# Fitting an antibody to a mixed surface on CymR

How can one binding surface cover exposed hydrocarbon while also satisfying acids, bases and amides? That is the problem posed by this site on CymR, a bacterial helix-turn-helix transcriptional regulator. Nonpolar groups benefit from burial, but polar groups that give up water need new partners. The structures and binding effects described here all come from computation, and none has been checked by experiment.

Target sequence: MKLTLRGYYAILALTTLARNLGQENQTRLEEIAEQHPIPETFLLQIFQTLKRSGLIQSKRGAHGGFQLARSPESIRLSEIIESVEGEILPSPMNERGEGAGLNDTCSALDSFWKELRDRVKEVFDSYSLADVTERVHNRKEPMYYI

Starting antibody Fv: VH: EVQLQESGPSLVKPSQTLSLTCSVTGDIIGYAGWSWIRKFPGNKLEYMGYIIFGGETLYHPSLKSRISITRDTSKNQYYLQLNSVTTEDTATYYCARDPGKYWGQGTSVTVSS VL: DIVLTQSPATLSVTPGDSVSLSCRASQSDDAVIHWYQQKSHESPRLLIKYDDERVSGIPSRFSGSGSGTDFTLSINSVETEDFGMYFCQQLGEDQITFGGGTKLEIK

In silico complex, binder last:
């Protein structure tokens, strides 16, 4: 599992959309990029991924804005991470494509790895976008990042 | 007033590595995407790729096996390396800040024996 | 892979004419189009971003439009400084590509 700037900015942008949910104005991509300074082209590509994954929707023309496709309470943190970063802790053996011919020790290790991965996924599943948004909104941060 | 300036060799032999530098003034590498674009003879443009301050990159699919874009934030520079060049890599190379409002003047590179 | 087809390849006009330059994407309803101008011996210049947003400092005779896979750059009353190459650029999920360009030249 690797959280990159793609994952970080995806979460940041989604919490911004969640905070704006009660406002009837659409949130423009350029506004998000300026508020959180995010490279504009990078954010656009993240949003295309999030739209393909069904987490956001847009009106045509990019100026129409973006909004969440589902309620923040229904969007799990694991969904967000896996949509932009890929599977959390994928098995190394899946990348080889080799299932047949494994000895009992290899099979046991793969089963243990899957068990460990499932526990890590449970941690991410325990938070919704609503939970993350509340934590980000209510937190006071030091003013040293600017 | 962001300014970008390409520098590097104008002639490279086939099979060698092309190395170019983009020097940036008037902005800090880390608040935008920083790209390399090239223009072939015949007026065709190719978006080669970008880097952002965290080191994430995007590369043109046809170049992925031989391109590297890196940066040095202490020098406010970013770099292009293109391995195993052929005569088809002869082009004018530009660095630019995305979205592409700010461009360098371009540097002509010829790949020839 | 994303392919952008620009037409016509060359467009010959007299100053004062109004023109439309076409850009057609092979696929994708999620990408956005930027439009660039490049004059001889100059770097490219961004004219339109996000399909239809004119960049600050670009004359109002330039406009962008389109949706789906078909996009257009329009130039109302071409001026002598407008001759040169015009490129569309598509920003996709994991690719950024240029079209082949349209040369706008004096008749």
């Amino acid at each position: 599992m690797k959280l990159t700037l793609r994952g970080y900015y995806a979460i940041l942008a989604l919490t911004t959309l969640a905070r704006n949910l009660g406002q009837e104005n659409q949130t423009r991509l350029e506004e998000i990029a300026e508020q959180h300074p995010i490279p504009e082209t990078f954010l656009l590509q993240i949003f295309q991924t999030l739209k393909r994954s069904g987490l956001i929707q847009s009106k045509r023309g990019a100026h129409g804005g973006f909004q969440l496709a589902r309620s923040p309470e229904s969007i799990r943190l694991s969904e967000i991470i896996e949509s932009v970063e890929g599977e959390i802790l994928p098995s190394p053996m899946n990348e080889r494509g080799e299932g047949a011919g494994l000895n009992d020790t290899c099979s046991a290790l793969d089963s243990f790895w899957k068990e460990l991965r499932d526990r890590v996924k449970e941690v991410f599943d325990s938070y919704s976008l609503a939970d993350v948004t509340e934590r980000v909104h209510n937190r006071k941060e030091p003013m040293y990042y600017i | 007033e962001v300014q970008l300036q390409e520098s590097g060799p104008s002639l490279v032999k086939p099979s060698q590595t092309l190395s170019l530098t983009c020097s940036v003034t008037g902005d800090i590498i880390g608040y935008a995407g920083w790209s390399w674009i090239r223009k072939f003879p015949g007026n065709k443009l190719e978006y080669m790729g970008y880097i952002i301050f965290g080191g994430e990159t995007l590369y043109h699919p046809s170049l992925k096996s031989r391109i590297s874009i890196t940066r040095d934030t202490s020098k406010n520079q970013y770099y292009l390396q293109l391995n195993s060049v052929t005569t088809e890599d002869t082009a004018t190379y530009y660095c630019a800040r995305d979205p592409g409002k700010y461009w360098g003047q371009g540097t002509s590179v010829t790949v020839s024996s | 892979d994303i392919v952008l087809t620009q037409s016509p390849a060359t467009l010959s006009v007299t100053p004062g004419d109004s023109v439309s330059l076409s850009c057609r994407a092979s696929q994708s309803d999620d990408a956005v189009i930027h439009w660039y101008q490049q004059k001889s011996h100059e770097s490219p210049r961004l004219l339109i971003k996000y399909d239809d947003e004119r960049v600050s400092g670009i004359p109002s005779r330039f406009s962008g439009s389109g949706s789906g896979t078909d996009f257009t750059l329009s130039i109302n009353s071409v001026e002598t400084e407008d001759f040169g190459m015009y490129f569309c650029q598509q920003l996709g999920e994991d690719q950024i590509t240029f079209g082949g360009g349209t040369k706008l030249e004096i008749k």

Heavy and light chain residues carry the prefixes H: and L:, and target residues have none. Numbering is sequential along each chain. Each variant is made from, and compared with, the best design so far, called the parent sequence.

## H:Phe53→Leu and L:Gly92→Pro

H:Phe53 in CDR-H2 grazes Leu5 and Tyr9, while the backbone of L:Gly92 in CDR-L3 hydrogen-bonds to Gln45. What happens when the first shrinks and the second stiffens?

Predicted affinity is essentially unchanged, and the parent sequence stays. The leucine has no steady contact, but the proline keeps the Gln45 bond. CDR-L3 gains another backbone bond to Gln45 and loses two to Gln48, so gains and losses may cancel.

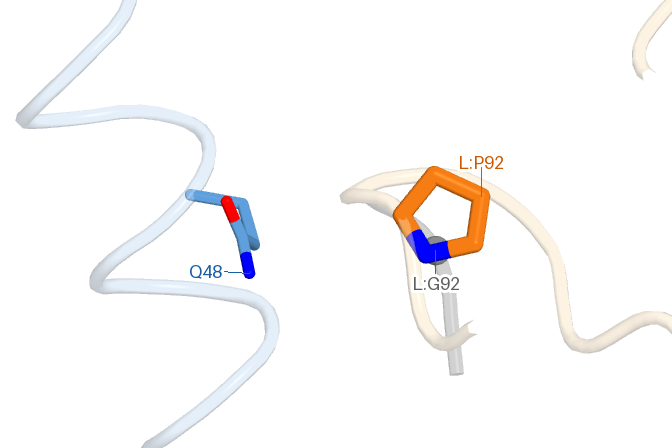
L:Gly92→Pro is shown with Gln48, with the old side chain gray, the new one orange and target residues blue, as in all the close-ups. In every panel, a dashed line is a polar contact in that particular model; only those that persist from model to model count as bonds in the text.

## L:Lys49→Tyr

The framework residue L:Lys49 forms a salt bridge with Glu30 on a target helix. How does a neutral aromatic ring fare there?

The variant is predicted to bind far worse and is dropped. No reliable binding pose emerges, probably because tyrosine cannot offset the carboxylate's charge.

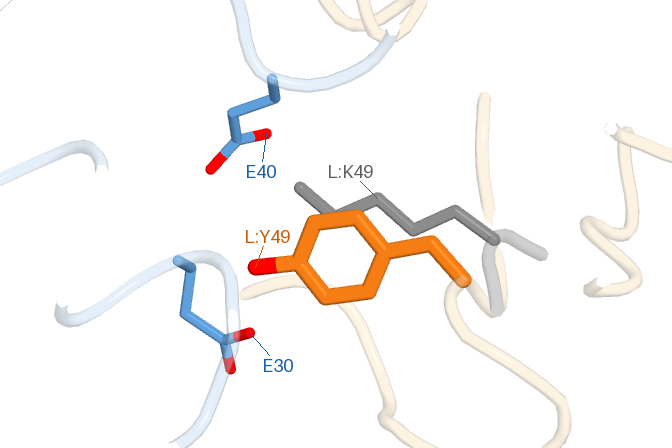
L:Lys49→Tyr is shown with Glu30 and Glu40.

## H:Leu58→Gly and L:Lys49→Tyr

H:Leu58 in CDR-H2 only brushes Gln45. What follows from removing its side chain while again replacing the lysine that pairs with Glu30?

Predicted affinity falls sharply, leaving the pose uncertain and the parent sequence in place. The tyrosine does this by itself, so the glycine's own effect is unknown.

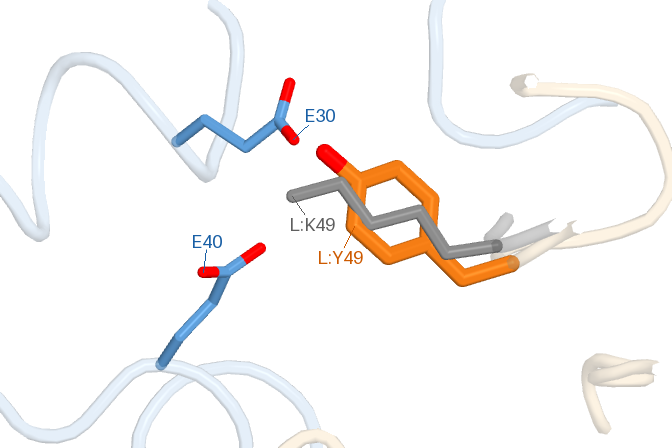
L:Lys49→Tyr is shown with Glu30 and Glu40, overlaid on the parent pose.

## H:Glu56→Tyr and H:Asp98→Asn

H:Glu56 in CDR-H2 lies against Leu5 and Phe42 and hydrogen-bonds to the Leu5 backbone. H:Asp98 in CDR-H3 just reaches Thr41. What is the effect of making both acids neutral?

The variant is predicted to bind about as well as the parent sequence and is not kept. The tyrosine packs against Arg6 and Phe42, and the asparagine against Thr41. However, the Leu5 bond disappears and H:Tyr50 leaves Phe42, which suggests an even trade.

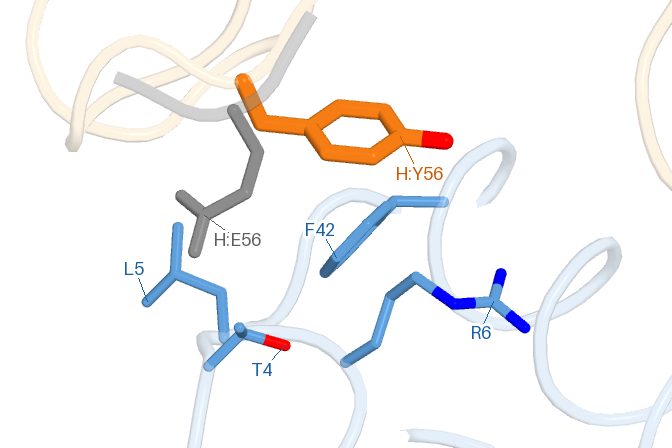
H:Glu56→Tyr is shown with Leu5, Arg6 and Phe42.

## H:Asp98→Thr and L:Val32→Met

H:Asp98 sits at the edge of Thr41, and L:Val32 in CDR-L1 rests on Leu44. How do a branched alcohol and a longer nonpolar chain suit these places?

The pair is predicted to impair binding severely and is discarded. With no dependable pose, the cause is unclear. Methionine may crowd Leu44, or threonine may disturb CDR-H3.

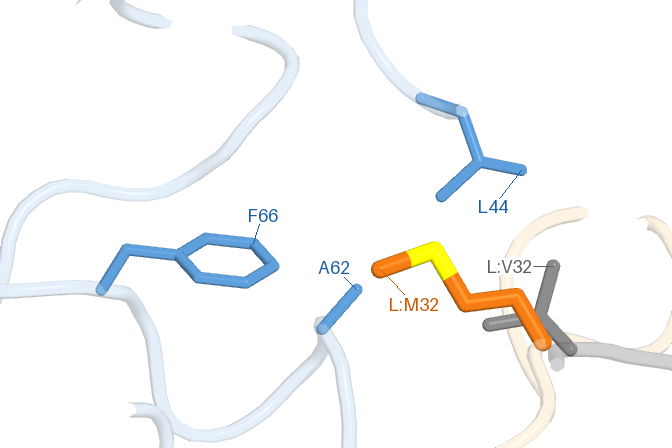
L:Val32→Met is shown with Leu44, Ala62 and Phe66.

## H:Ile52→Leu and H:Leu58→Tyr

H:Ile52 in CDR-H2 packs against Pro39 and Phe42, and H:Leu58 skims Gln45. What do an isomer and an aromatic ring make of these contacts?

Predicted affinity falls, so the parent sequence stands. Both new residues meet the same partners as before, and H:Asp98 even gains a hydrogen bond to Thr41. The contacts do not explain the loss.

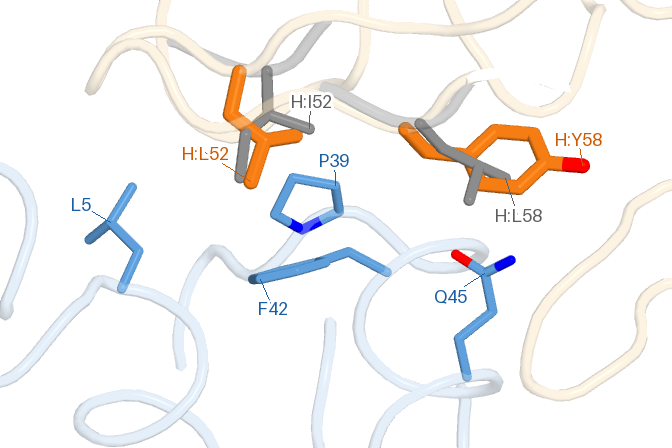
H:Ile52→Leu and H:Leu58→Tyr are shown with Pro39, Phe42 and Gln45.

## H:Tyr50→Ile and L:Gly92→Thr

H:Tyr50 in CDR-H2 packs on Phe42 and hydrogen-bonds to Gln45, which also bonds to the L:Gly92 backbone. How does the site respond to branched side chains at both positions?

This variant is predicted to bind much worse, has no convincing pose and is set aside. Isoleucine lacks both the ring and the hydroxyl of tyrosine, a plausible cause, though the threonine may also contribute.

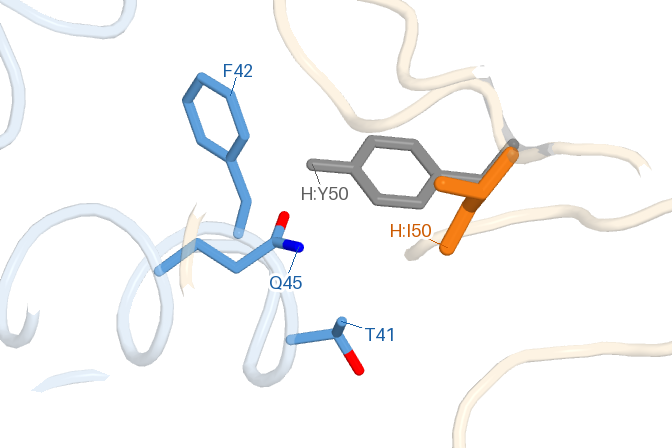
H:Tyr50→Ile is shown with Thr41, Phe42 and Gln45, overlaid on the parent pose.

## H:Gly54→Asn

H:Gly54 in CDR-H2 makes only glancing contact with Leu5. What does adding a side chain do?

The change is predicted to impair binding and is not retained. Asparagine does pack against Leu5, and L:Asp52 reaches His63, but H:Tyr31 loses Pro37. A polar amide may be a poor partner for leucine, or the loop may need glycine's flexibility.

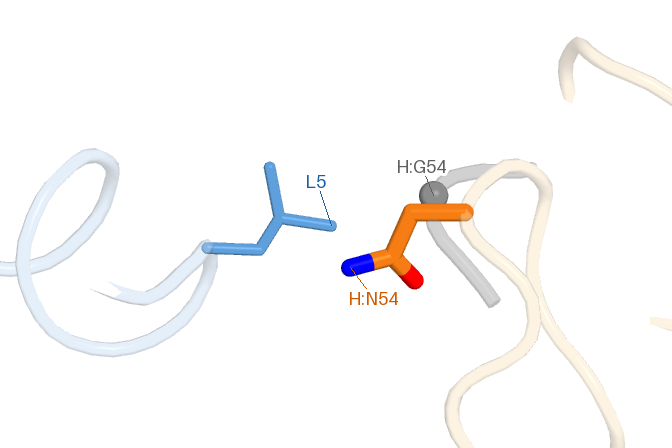
H:Gly54→Asn is shown with Leu5.

## L:Ile96→Ser

L:Ile96 in CDR-L3 has only slight contact with Thr41 and Gln45. How does a small polar residue compare?

Predicted affinity falls steeply, no trustworthy pose remains, and the variant is dropped. Such slight contacts hardly account for this. The isoleucine may instead support the loops where the heavy and light chains meet.

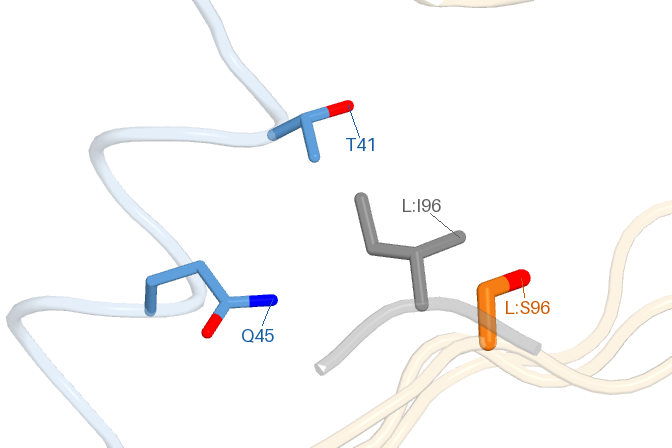
L:Ile96→Ser is shown with Thr41 and Gln45.

## H:Tyr31→Asn and L:Glu53→Lys

H:Tyr31 in CDR-H1 packs on Pro37. L:Glu53 in CDR-L2 forms a salt bridge with Arg28 but also lies near Glu30. What comes of removing the ring and reversing the charge?

The variant is predicted to bind better and becomes the parent sequence. The lysine forms a salt bridge with Glu30 and packs against it and His63. The asparagine has no steady contact, while H:Asp98 now hydrogen-bonds to both the side chain and backbone of Thr41. Turning repulsion at Glu30 into attraction is a likely reason, although neither change is tested alone.

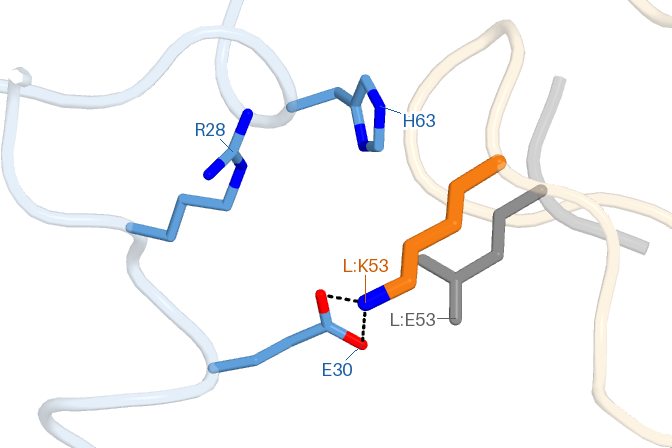
L:Glu53→Lys is shown with Arg28, Glu30 and His63.

## H:Ile52→Trp

H:Ile52 still lies against Pro39 and Phe42. How does this nonpolar patch receive a large indole?

The change is predicted to impair binding greatly and is rejected. No pose can be assigned with confidence, suggesting that the space is too tight for tryptophan.

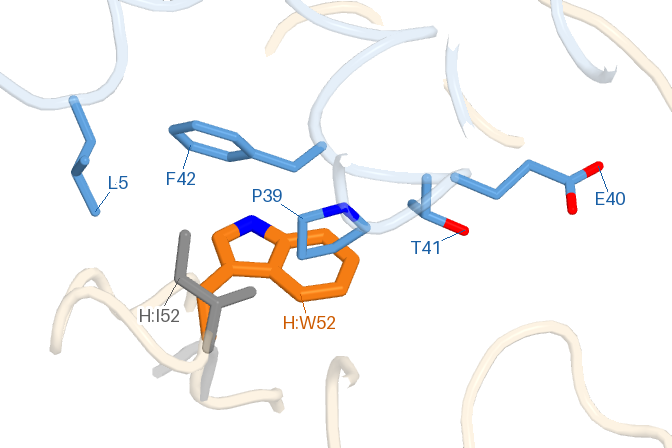
H:Ile52→Trp is shown with Pro39, Phe42 and nearby residues, overlaid on the parent pose.

## H:Ile52→Leu

What if the same contact with Pro39 and Phe42 passes to leucine, with nothing else altered?

Predicted affinity falls, and isoleucine stays. Leucine keeps both partners, but H:Tyr50 loses its packing on Phe42, H:Phe53 on Leu5, and L:Tyr50 on Glu40. Moving the branch point seems to unsettle the surrounding fit, which may also explain the earlier leucine variant.

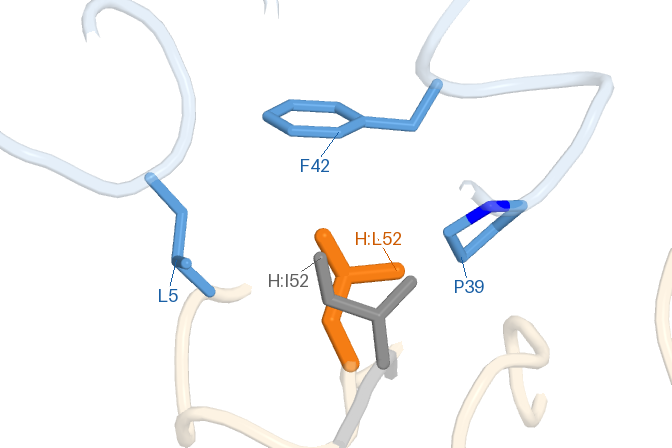
H:Ile52→Leu is shown with Leu5, Pro39 and Phe42.

## H:Leu58→Met and L:Asp94→Val

H:Leu58 and the CDR-L3 residue L:Asp94 each lightly touch Gln45. What happens with a more flexible chain at one and no charge at the other?

Together they are predicted to improve binding, and both enter the parent sequence. Each still only grazes Gln45. H:Phe53 gains packing on Pro39, while H:Glu56 loses its Leu5 backbone bond and L:Tyr50 packs less on Glu40 and Leu44. These contacts offer no clear explanation, though valine may be cheaper than aspartate to shield from water.

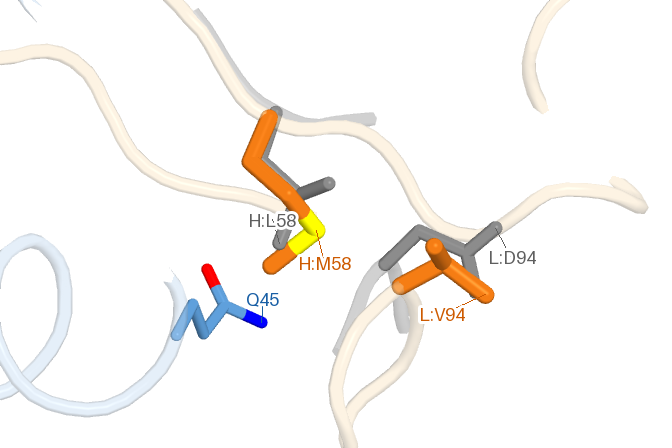
H:Leu58→Met and L:Asp94→Val are shown with Gln45.

## H:Glu56→Tyr

H:Glu56 now packs on Leu5 and Phe42 without a hydrogen bond. How does tyrosine fare by itself in this setting?

Predicted affinity rises, and the change is carried forward. The ring lies against Arg6 and Phe42, and L:Asp30 gains a salt bridge with Arg60. An aromatic face plausibly suits these neighbors better than a carboxylate does. The earlier, neutral result may differ because that variant gave up a backbone bond and also replaced H:Asp98.

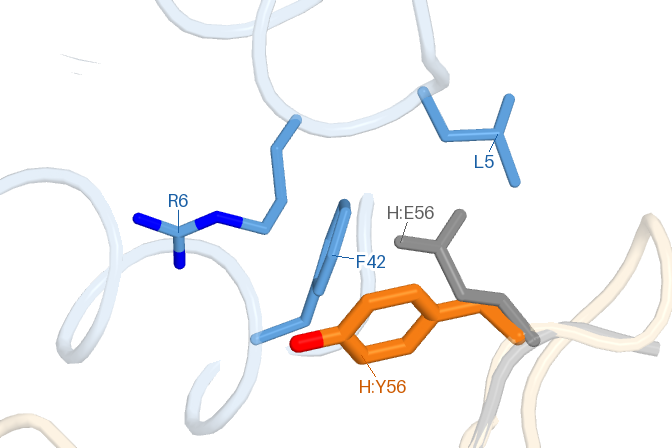
H:Glu56→Tyr is shown with Leu5, Arg6 and Phe42.

## H:Ile52→Leu and L:Ala31→Asp

H:Ile52 covers Pro39 and Phe42, while L:Ala31 in CDR-L1 barely reaches Arg60. What results from pairing the leucine with an acid near that arginine?

The variant is predicted to bind far worse and is not kept. The aspartate hydrogen-bonds to Gln48 instead of pairing with Arg60. Leucine keeps its partners, but H:Phe53 loses Pro39. Leucine probably accounts for part of the loss, and an acid placed next to L:Asp30 may add to it.

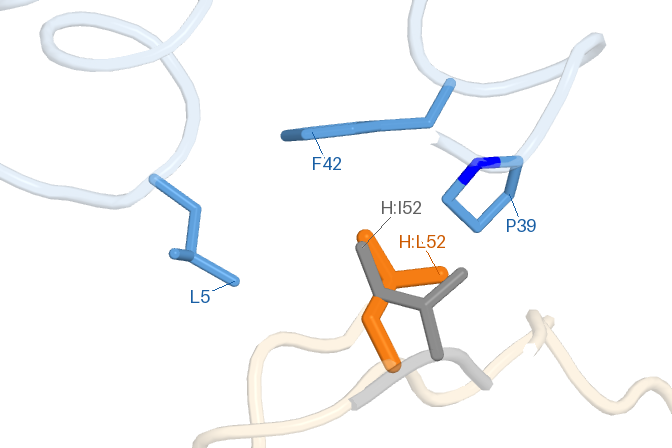
H:Ile52→Leu is shown with Leu5, Pro39 and Phe42.

## L:Asp30→Leu and L:Lys49→Arg

L:Asp30 in CDR-L1 forms salt bridges with Lys51 and Arg60, and L:Lys49 now does so with Glu30 and Glu40. How do a hydrocarbon and a different base compare?

Predicted affinity falls, and the parent sequence is retained. Leucine packs against Gln48, Lys51 and Arg52 and makes a backbone bond to Gln48, while arginine pairs only with Glu40. Three salt bridges are gone, probably outweighing the added contacts, but each change's share is unknown.

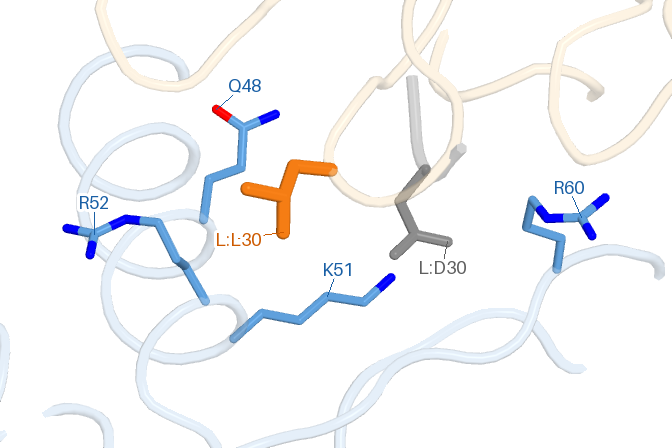
L:Asp30→Leu is shown with Gln48, Lys51, Arg52 and Arg60.

## The resulting design

The best design carries H:Tyr31→Asn, H:Glu56→Tyr, H:Leu58→Met, L:Glu53→Lys and L:Asp94→Val. It is predicted to bind far better than the starting antibody, with a confidently modeled interface.

Final sequence: VH: EVQLQESGPSLVKPSQTLSLTCSVTGDIIGNAGWSWIRKFPGNKLEYMGYIIFGGYTMYHPSLKSRISITRDTSKNQYYLQLNSVTTEDTATYYCARDPGKYWGQGTSVTVSS VL: DIVLTQSPATLSVTPGDSVSLSCRASQSDDAVIHWYQQKSHESPRLLIKYDDKRVSGIPSRFSGSGSGTDFTLSINSVETEDFGMYFCQQLGEVQITFGGGTKLEIK

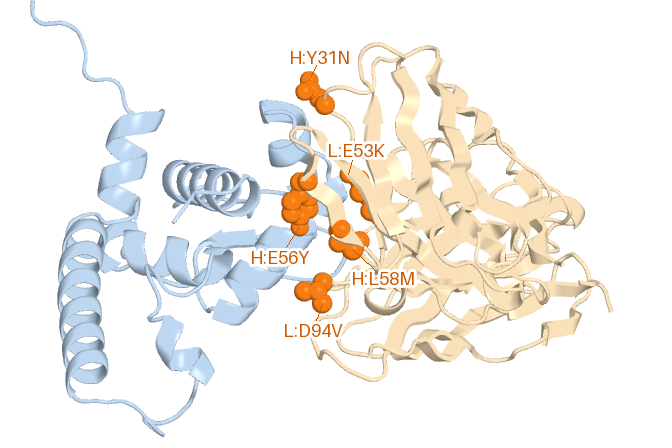
The final complex is shown with the target pale blue, the binder pale orange and side chains that differ from the start as orange spheres.

## What this target asks of a binder

The predictions favor closely fitted nonpolar side chains over Leu5, Pro39 and Phe42. H:Ile52 is preferred to leucine or tryptophan, flanked by the rings of H:Tyr50, H:Phe53 and H:Tyr56. On the same helix as Phe42, H:Asp98 supplies hydrogen bonds to Thr41, and the compact L:Val32 and L:Leu91 cover Leu44. H:Tyr50 and the CDR-L3 backbone provide polar partners for Gln45 and Gln48.

The models also favor matched charges. L:Lys49 and L:Lys53 serve the acidic patch of Glu30 and Glu40, even though the latter lysine sits near Arg28. The acids L:Asp30, L:Asp51 and L:Glu93 meet Lys51, Arg60 and Arg52.

The predictions argue against trading these salt bridges for packing, adding an amide at H:Gly54, or putting a small polar residue at L:Ile96. A residue that hardly touches CymR can still matter greatly to predicted binding.